The target is an anti-sigma factor antagonist from Acidimicrobiia, or possibly one domain of it: MTQPEDLLTIETSDHGLRAVGEIDAHTAPTLAAAIDAAAPTVRLDLSGVEFVDSSGLRVLIDAHQRLQEAGGSLTLATPSAAVRRLLEISGVDDYLVVEA

The starting binder is an antibody Fv, with heavy-chain and light-chain variable domains: VH: DVQLQESGPSLVKPSQTLSLTCSVTGDSITSYLNSWIRKFPGNRLEYMGYVDYDGRTEYNPSLKSRISITRDTSKNQYYLDLNSVTTEDTATYYCANGVYFYWGQGTLVTVSA VL: DIVLTQSPATLSVTPGNSVSLSCRASQSVDFFEHWYQQKSHESPRLLIKFTSYSESGIPSRFSGSGSGTDFTLSINSVETEDFGMYFCQQGHGDSETFGGGTKLEIK

Here is the predicted structure of the unmutated complex.
Amino acid sequence: MTQPEDLLTIETSDHGLRAVGEIDAHTAPTLAAAIDAAAPTVRLDLSGVEFVDSSGLRVLIDAHQRLQEAGGSLTLATPSAAVRRLLEISGVDDYLVVEA
Amino acid sequence: DVQLQESGPSLVKPSQTLSLTCSVTGDSITSYLNSWIRKFPGNRLEYMGYVDYDGRTEYNPSLKSRISITRDTSKNQYYLDLNSVTTEDTATYYCANGVYFYWGQGTLVTVSA
Amino acid sequence: DIVLTQSPATLSVTPGNSVSLSCRASQSVDFFEHWYQQKSHESPRLLIKFTSYSESGIPSRFSGSGSGTDFTLSINSVETEDFGMYFCQQGHGDSETFGGGTKLEIK
């Protein structure tokens, strides 16, 4: 049974997915599965995400590649200032689509 | 498509300031990290620094006392100033976008008396 | 600073044969490692980003692999247009460094 301290919740809506919590090595598989279930065109709202590490960035890059192979795309929306900065300095925002 | 073009003097005397311009077309410089990179004789590449989306700068620590990177968003240009140059600063200078880089054509700058 | 060591410094190959170019980092760079080709009198061209993701328009004979500190660029069936310099690069947020390069030349 998943422990209550799993730090990521994925919400589904007509507008895509919304991640709430932290994206790290522990939670990244949950995010990957949610993105794959919503393929091929996925909008991921990051407004509820306070932390992303390199494992989380890897999941986003890999998911985008898989969605593109299926004829779709991954678009990131509303990252916090801290997460936006991480996307910028890692170069992930040059590879993925981040909504203006 | 985004294009980057370096311009500036090809010859600079020791102790002077090397000043270069990167002119960007095809997209706004506020959409990217805007970097300067140089290639020395002998094929060694050195990352010099960037000016980011919001005008903040980060510099290679080895250059931090001598380098300034600035921008003019109305001209879609960014600039390199490298103070107190020596012959060791002879290199081909590139502007580049991103963190994995898309490069300009490069401009050779020779520092010689 | 993270030092990237490329080997060999020069690699002589007959067209049609395959080669591997090594890039080793002095400390982990996770997967934030990229590869460039530079031919004489040209600017560097991005080949591979994030260790293994090919840039658009790059021939499929180029591939990247590795993680952490050990990275490889593979070129299957080298063609004459492939000769030139190859550089690896790392960049994860607060510093950027390049390897010393591998020269790929005709045997």
């Amino acid at each position: 049974m998943t422990q209550p301290e799993d730090l990521l919740t994925i919400e589904t809506s007509d507008h895509g997915l919304r991640a709430v919590g932290e994206i790290d090595a522990h939670t990244a598989p949950t995010l990957a599965a949610a993105i794959d279930a919503a393929a091929p065109t996925v909008r991921l709202d990051l407004s509820g995400v306070e932390f992303v590490d390199s494992s989380g960035l890897r999941v986003l890059i890999d998911a985008h590649q898989r969605l593109q192979e299926a004829g779709g795309s991954l678009t990131l929306a509303t990252p916090s200032a801290a997460v936006r900065r991480l996307l910028e300095i890692s170069g992930v925002d040059d590879y993925l689509v981040v909504e203006a | 498509d985004v294009q980057l073009q370096e311009s500036g003097p090809s010859l600079v005397k020791p102790s002077q300031t090397l000043s270069l311009t990167c002119s960007v077309t095809g997209d706004s410089i506020t959409s990217y990290l805007n970097s300067w990179i140089r290639k020395f004789p002998g094929n060694r590449l050195e990352y010099m620094g960037y000016v980011d989306y919001d005008g903040r700068t980060e510099y290679n620590p080895s250059l931090k006392s001598r380098i300034s990177i600035t921008r003019d968003t109305s001209k879609n240009q960014y600039y390199l100033d490298l103070n107190s140059v020596t012959t060791e600063d002879t290199a081909t200078y590139y502007c580049a976008n991103g963190v994995y880089f898309y490069w300009g054509q490069g401009t050779l700058v020779t520092v010689s008396a | 600073d993270i030092v990237l060591t490329q080997s060999p410094a020069t690699l002589s190959v007959t067209p049609g044969n395959s080669v591997s170019l090594s890039c080793r980092a002095s400390q982990s760079v996770d997967f934030f490692e990229h590869w460039y080709q530079q031919k004489s009198h040209e600017s560097p061209r991005l080949l591979i980003k994030f260790t293994s993701y090919s840039e658009s328009g790059i021939p499929s004979r180029f591939s990247g692999s590795g993680s952490g500190t050990d990275f490889t660029l593979s070129i299957n069936s080298v063609e004459t247009e492939d000769f030139g310099m190859y550089f690896c690069q790392q960049g994860h947020g607060d510093s950027e460094t390049f390897g010393g390069g591998t020269k790929l030349e005709i045997k």

Numbering runs sequentially along each chain. The site is mostly helical, with hydrophobic target residues (L57, I61, I89, V92, Y95) alongside charged ones (R85, E88, D94). At the start, light-chain aromatics cover the area around target L57 and I61, while the heavy chain reaches from target R85 to Y95. All structures and outcomes here are model predictions, untested by experiment. Each candidate is built on and compared with the template, the best design so far.

The first candidate pairs light-chain F31S and G93Y, a change predicted to hurt binding badly. Light-chain F31 rests on target S54, L57, R58 and I61, a surface serine is too small to cover, while light-chain G93 only grazes target I89. No reliable pose emerges, so lost packing and added bulk are both possible causes.

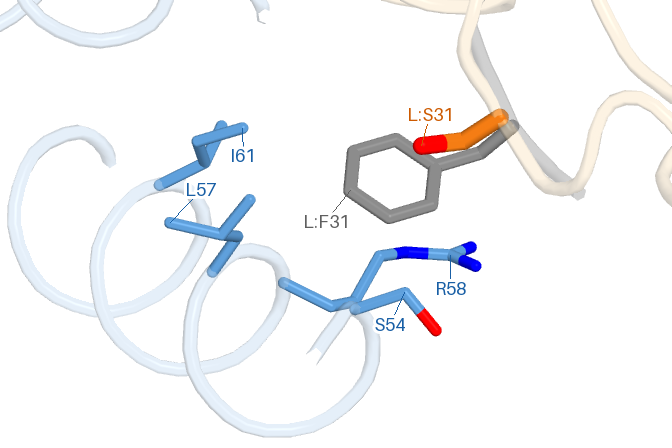
Light-chain F31S is laid onto the template's pose near target S54, L57, R58 and I61, with the old side chain gray, the new one orange and the target's residues blue. Only one of the repeated predictions is pictured each time, with dashes for its possible hydrogen bonds; the text follows the consensus of the predictions, so the two can differ.

For the light-chain F31N and G91P candidate, predicted affinity falls steeply. Asparagine puts a polar group against the same largely hydrophobic patch, and proline stiffens the backbone where glycine brushed target S90. The model cannot place this binder confidently either, and the starting design remains the template.

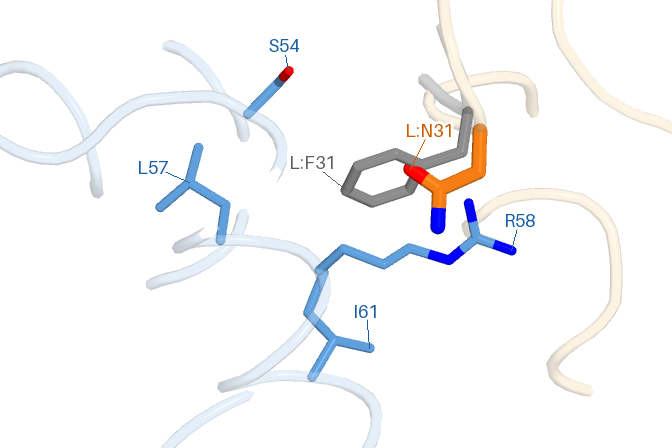
Light-chain F31N is laid onto the template's pose beside target S54, L57, R58 and I61.

Once heavy-chain V99G and light-chain G91S are in place, the binder is predicted to hold the target more tightly. The heavy chain gives up valine's packing on target I89, S90 and G91, but the new light-chain serine packs against target S90 and hydrogen-bonds to its backbone. The pose shifts, bringing heavy-chain Y32 and the backbone of heavy-chain L33 to target E88, while heavy-chain Y100 leaves target D94. Removing bulk may permit this reseating, though neither substitution is tested alone. This becomes the template.

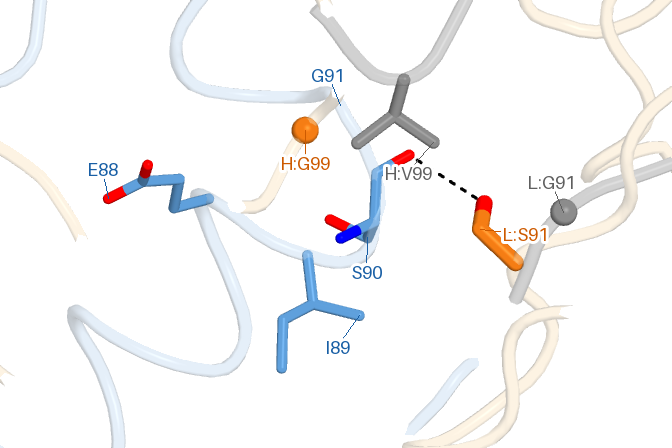
Heavy-chain V99G and light-chain G91S are shown with target E88, I89, S90 and G91.

Next come heavy-chain Y32R and Y53T, and this binder is expected to bind more weakly than the template. The arginine trades packing on target E88 for a salt bridge to target D94. Threonine keeps a hydrogen bond to target E88 but drops tyrosine's contacts with target R84 and R85. Heavy-chain L33 and N97 also lose their hydrogen bonds to target E88, and heavy-chain D52 ends up near that like charge, which may outweigh the gains.

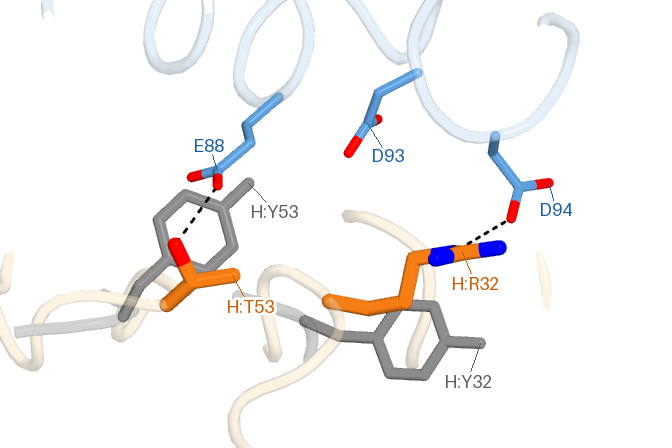
Heavy-chain Y53T and Y32R are shown near target E88, D93 and D94, with the old binder laid onto the new pose.

With heavy-chain G99R and light-chain E55Q and E96H, computed affinity drops sharply. The glutamine removes a like charge near target D94, and the histidine replaces a residue packed on target I89. Arginine may crowd the spot where glycine skims target E88 and I89, but without a trustworthy pose that is only a guess.

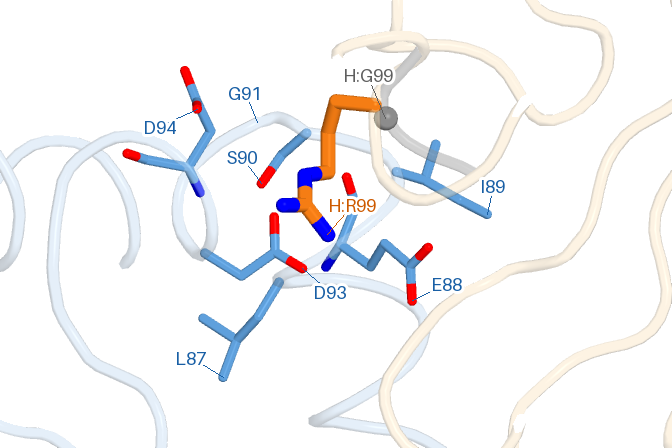
Heavy-chain G99R is laid onto the template's pose among target residues including E88, I89, G91 and D94.

For heavy-chain Y53F with light-chain K49I, the prediction in brief is much worse. Phenylalanine still packs on target R84 and R85, but lacks the hydroxyl for hydrogen bonds to target E88 and the R84 backbone. Isoleucine lies against target Y95 and forfeits lysine's salt bridge to target D94. Heavy-chain N97 and G98 lose their bonds to target E88 too, suggesting that packing alone serves these acidic residues poorly.

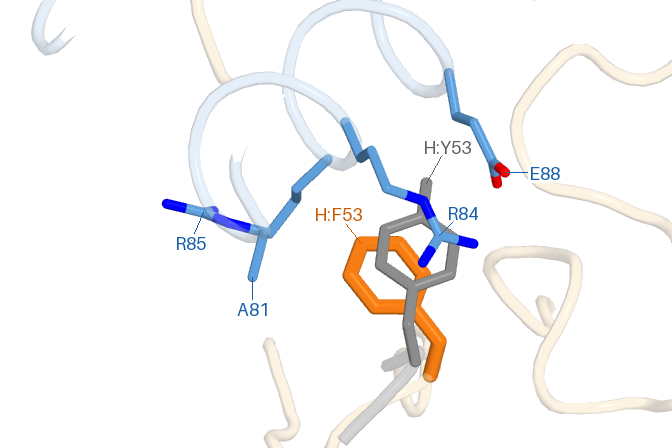
Heavy-chain Y53F is shown with target A81, R84, R85 and E88.

Combining heavy-chain S31L, Y50M and D54V is predicted to do heavy damage to binding. Heavy-chain Y50 packs on target R85 and I89, whereas the other two positions sit at the fringe, near target A81, R84 and E88. Trading a rigid ring for flexible methionine could matter, but there is no dependable pose to check.

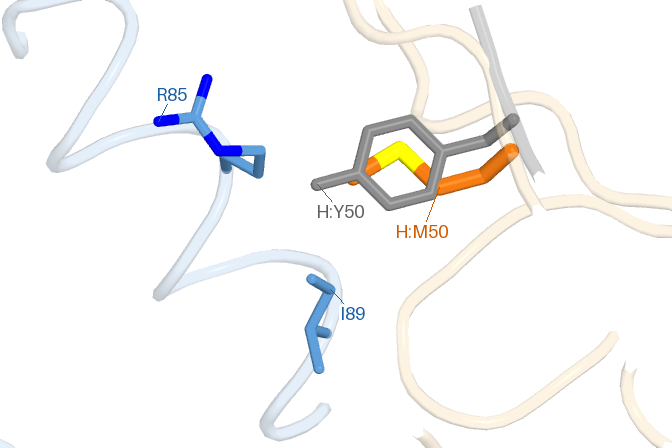
Heavy-chain Y50M is laid onto the template's pose next to target R85 and I89.

For the candidate carrying heavy-chain Y50T and G98R with light-chain F32L, modelled affinity is far below the template's. Threonine no longer reaches target R85 and I89, and the arginine loses glycine's backbone hydrogen bond to target E88. Leucine merely brushes target S90, where phenylalanine packed on it and on target S54 and L57. The pose moves and heavy-chain L33 loses its bond to target E88, so several anchors go at once.

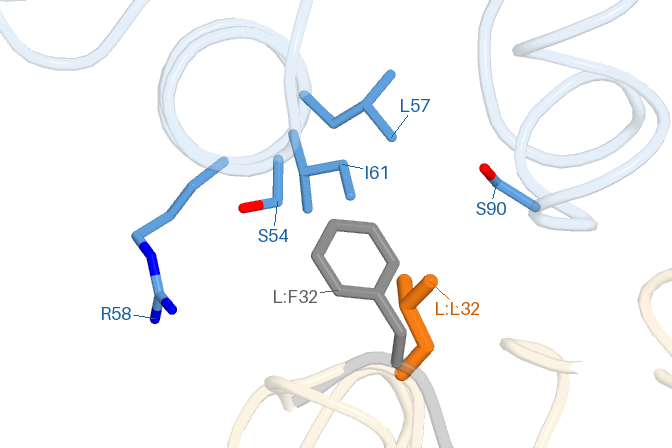
Light-chain F32L is shown with target S54, L57, R58, I61 and S90.

Once heavy-chain D52T and light-chain Y53H are introduced, the binder is expected to bind much more loosely. Threonine cannot make aspartate's salt bridge to target R85, and histidine offers less hydrophobic surface where tyrosine lay on target I61 and Y95. The pose is too uncertain to show which matters.

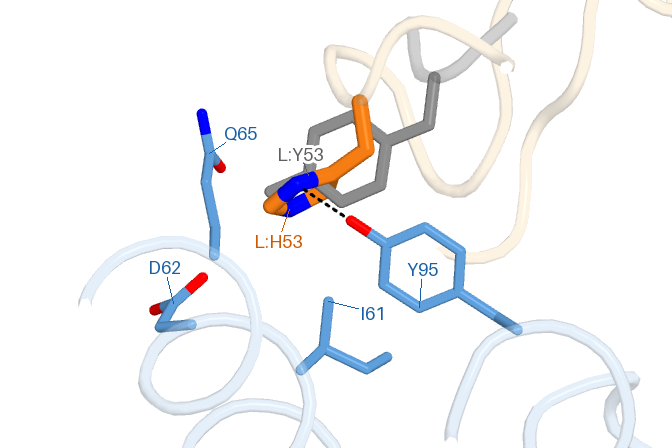
Light-chain Y53H is shown with target I61, D62, Q65 and Y95.

Another candidate brings together heavy-chain Y32R and D52L with light-chain Y53I, and it is predicted to bind more strongly than the template. The arginine again pairs with target D94. Leucine replaces the salt bridge to target R85 with packing on R85 and E88, plausibly suiting their aliphatic stems while removing an acid near E88. Isoleucine keeps contact with target Y95 and exchanges target I61 for Q65. Heavy-chain R56 also gains a hydrogen bond to the backbone of target A81. All three substitutions enter the template; since heavy-chain Y32R also appeared in a losing candidate, its companions evidently matter.

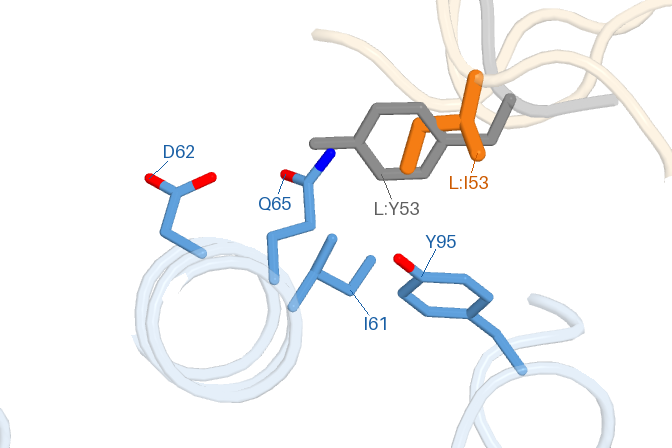
Light-chain Y53I is shown with target I61, D62, Q65 and Y95.

With heavy-chain L52F and Y53W, predicted affinity falls. Phenylalanine keeps target R85 but moves from E88 to I89. Tryptophan spreads over target A81, R84 and E88, without its predecessor's backbone hydrogen bond to E88. Heavy-chain R56 lets go of target A81, and light-chain D94 loses a salt bridge to target R85. The larger rings seem to cost polar contacts.

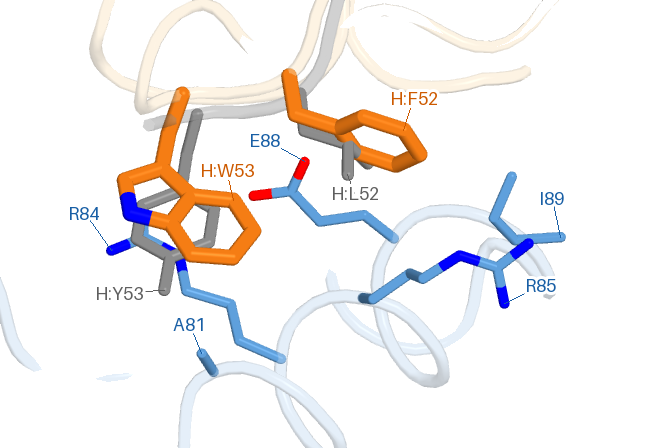
Heavy-chain Y53W and L52F are shown with target A81, R84, R85, E88 and I89.

Heavy-chain R32L with light-chain F31R comes out, in the model, far worse. Leucine cannot form the salt bridge to target D94, and arginine puts a positive charge where the ring covered target L57, I61 and the likewise positive R58. No convincing pose is found, as with the earlier replacements of light-chain F31.

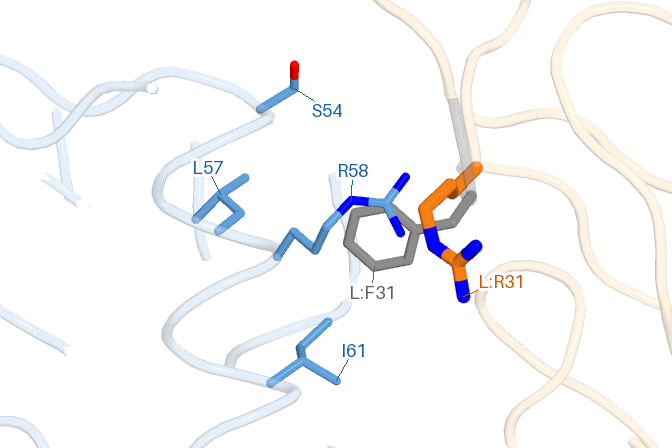
Light-chain F31R is laid onto the template's pose beside target S54, L57, R58 and I61.

The heavy-chain Y53S and light-chain F32L change is predicted to help binding. Serine sheds tyrosine's packing but hydrogen-bonds to target E88 through both backbone and side chain. Leucine packs only on target S90, while light-chain D30 and F31 take up contact with target S54. Light-chain F32L and a small hydroxyl at heavy-chain position 53 have each appeared in a losing candidate, so the benefit probably depends on context. Both substitutions join the template.

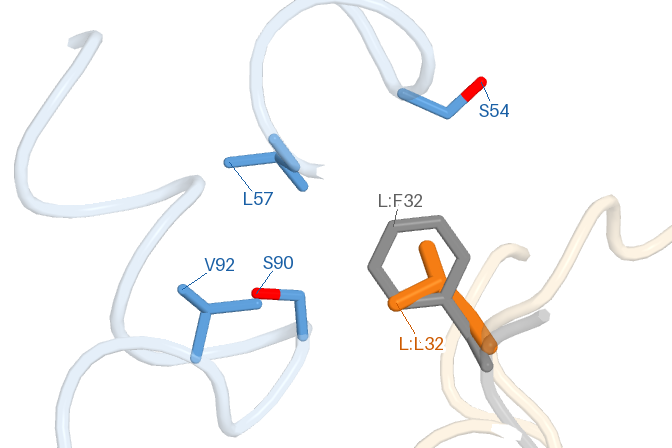
Light-chain F32L is shown with target S54, L57, S90 and V92.

For heavy-chain L52Y and R56N with light-chain F50L, computed affinity declines. Tyrosine packs on target R85 and E88 as its predecessor did, but asparagine meets target R85 and gives up the bond to the A81 backbone. The light-chain leucine touches target L57 and S90, abandoning the ring's contacts with target I61, G91, V92 and Y95. New salt bridges to target D93 and R85 apparently cannot offset this, together with the lost bonds from heavy-chain L33 to target E88 and heavy-chain E58 to target R85.

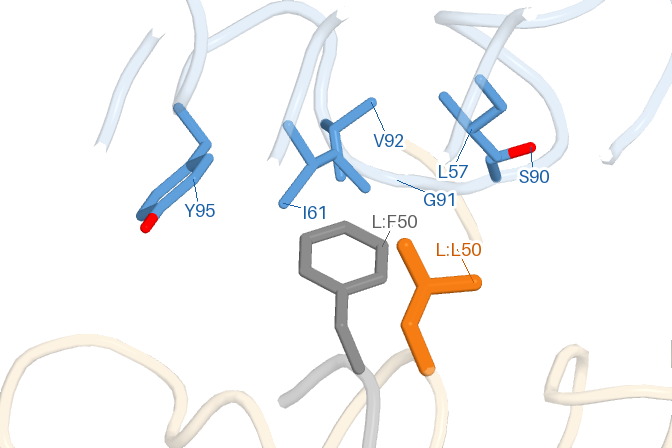
Light-chain F50L is shown with target L57, I61, S90, G91, V92 and Y95.

Once heavy-chain L52K and Y100I are made, the modelled binder holds far more loosely. Lysine hardly reaches target E88 and stops packing on target R85, which may repel it. Isoleucine loses tyrosine's faint contact with target I89. Heavy-chain L33 and Y50 also come off target I89, and the L33 backbone bond to target E88 disappears.

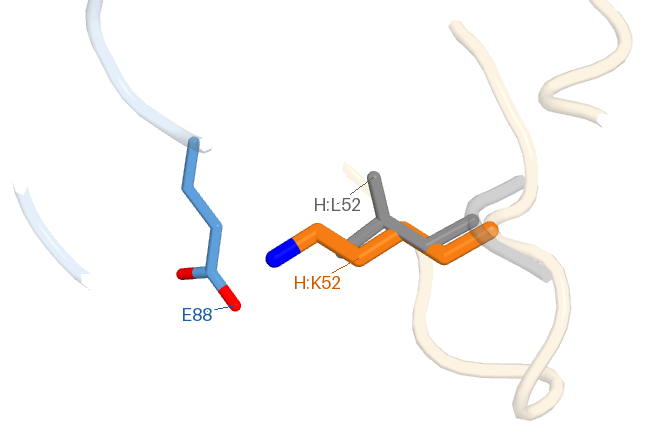
Heavy-chain L52K is shown near target E88, with the old binder laid onto the new pose.

The best design overall carries heavy-chain Y32R, D52L, Y53S and V99G with light-chain F32L, Y53I and G91S. It has a confidently modelled interface and is predicted to bind far better than the start: VH: DVQLQESGPSLVKPSQTLSLTCSVTGDSITSRLNSWIRKFPGNRLEYMGYVLSDGRTEYNPSLKSRISITRDTSKNQYYLDLNSVTTEDTATYYCANGGYFYWGQGTLVTVSA VL: DIVLTQSPATLSVTPGNSVSLSCRASQSVDFLEHWYQQKSHESPRLLIKFTSISESGIPSRFSGSGSGTDFTLSINSVETEDFGMYFCQQSHGDSETFGGGTKLEIK

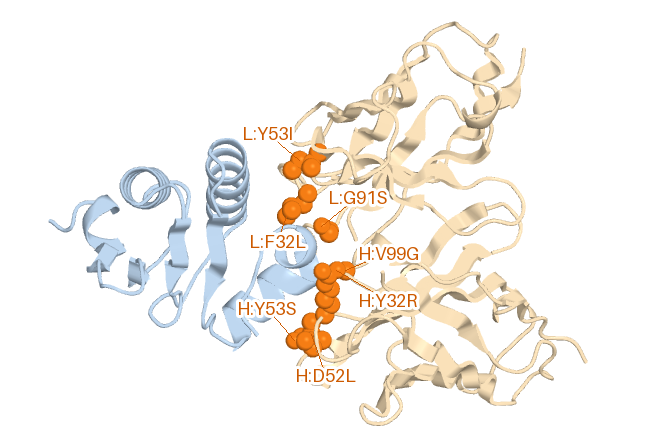
The final complex has the target pale blue, the binder pale orange and side chains that differ from the start as orange spheres.

The predictions favor aromatic rings at light-chain F31 and F50, covering target L57, I61, V92 and Y95, with light-chain L32 and S91 against target S90. On the charged side, they favor hydrogen bonds to target E88 from heavy-chain S53 and the L33 backbone, and positive partners for target D94 at heavy-chain R32 and light-chain K49. Heavy-chain Y50 covers target I89, while heavy-chain L52 packs on target R85 and heavy-chain E58 pairs with its charge.

They disfavor polar replacements for light-chain F31, arginine in place of heavy-chain G98 or G99, and rings or lysine at heavy-chain position 52. Every substitution was tried in company, so these preferences are inferences, but new contacts repeatedly fail to pay in the models when existing hydrogen bonds to target E88 are lost.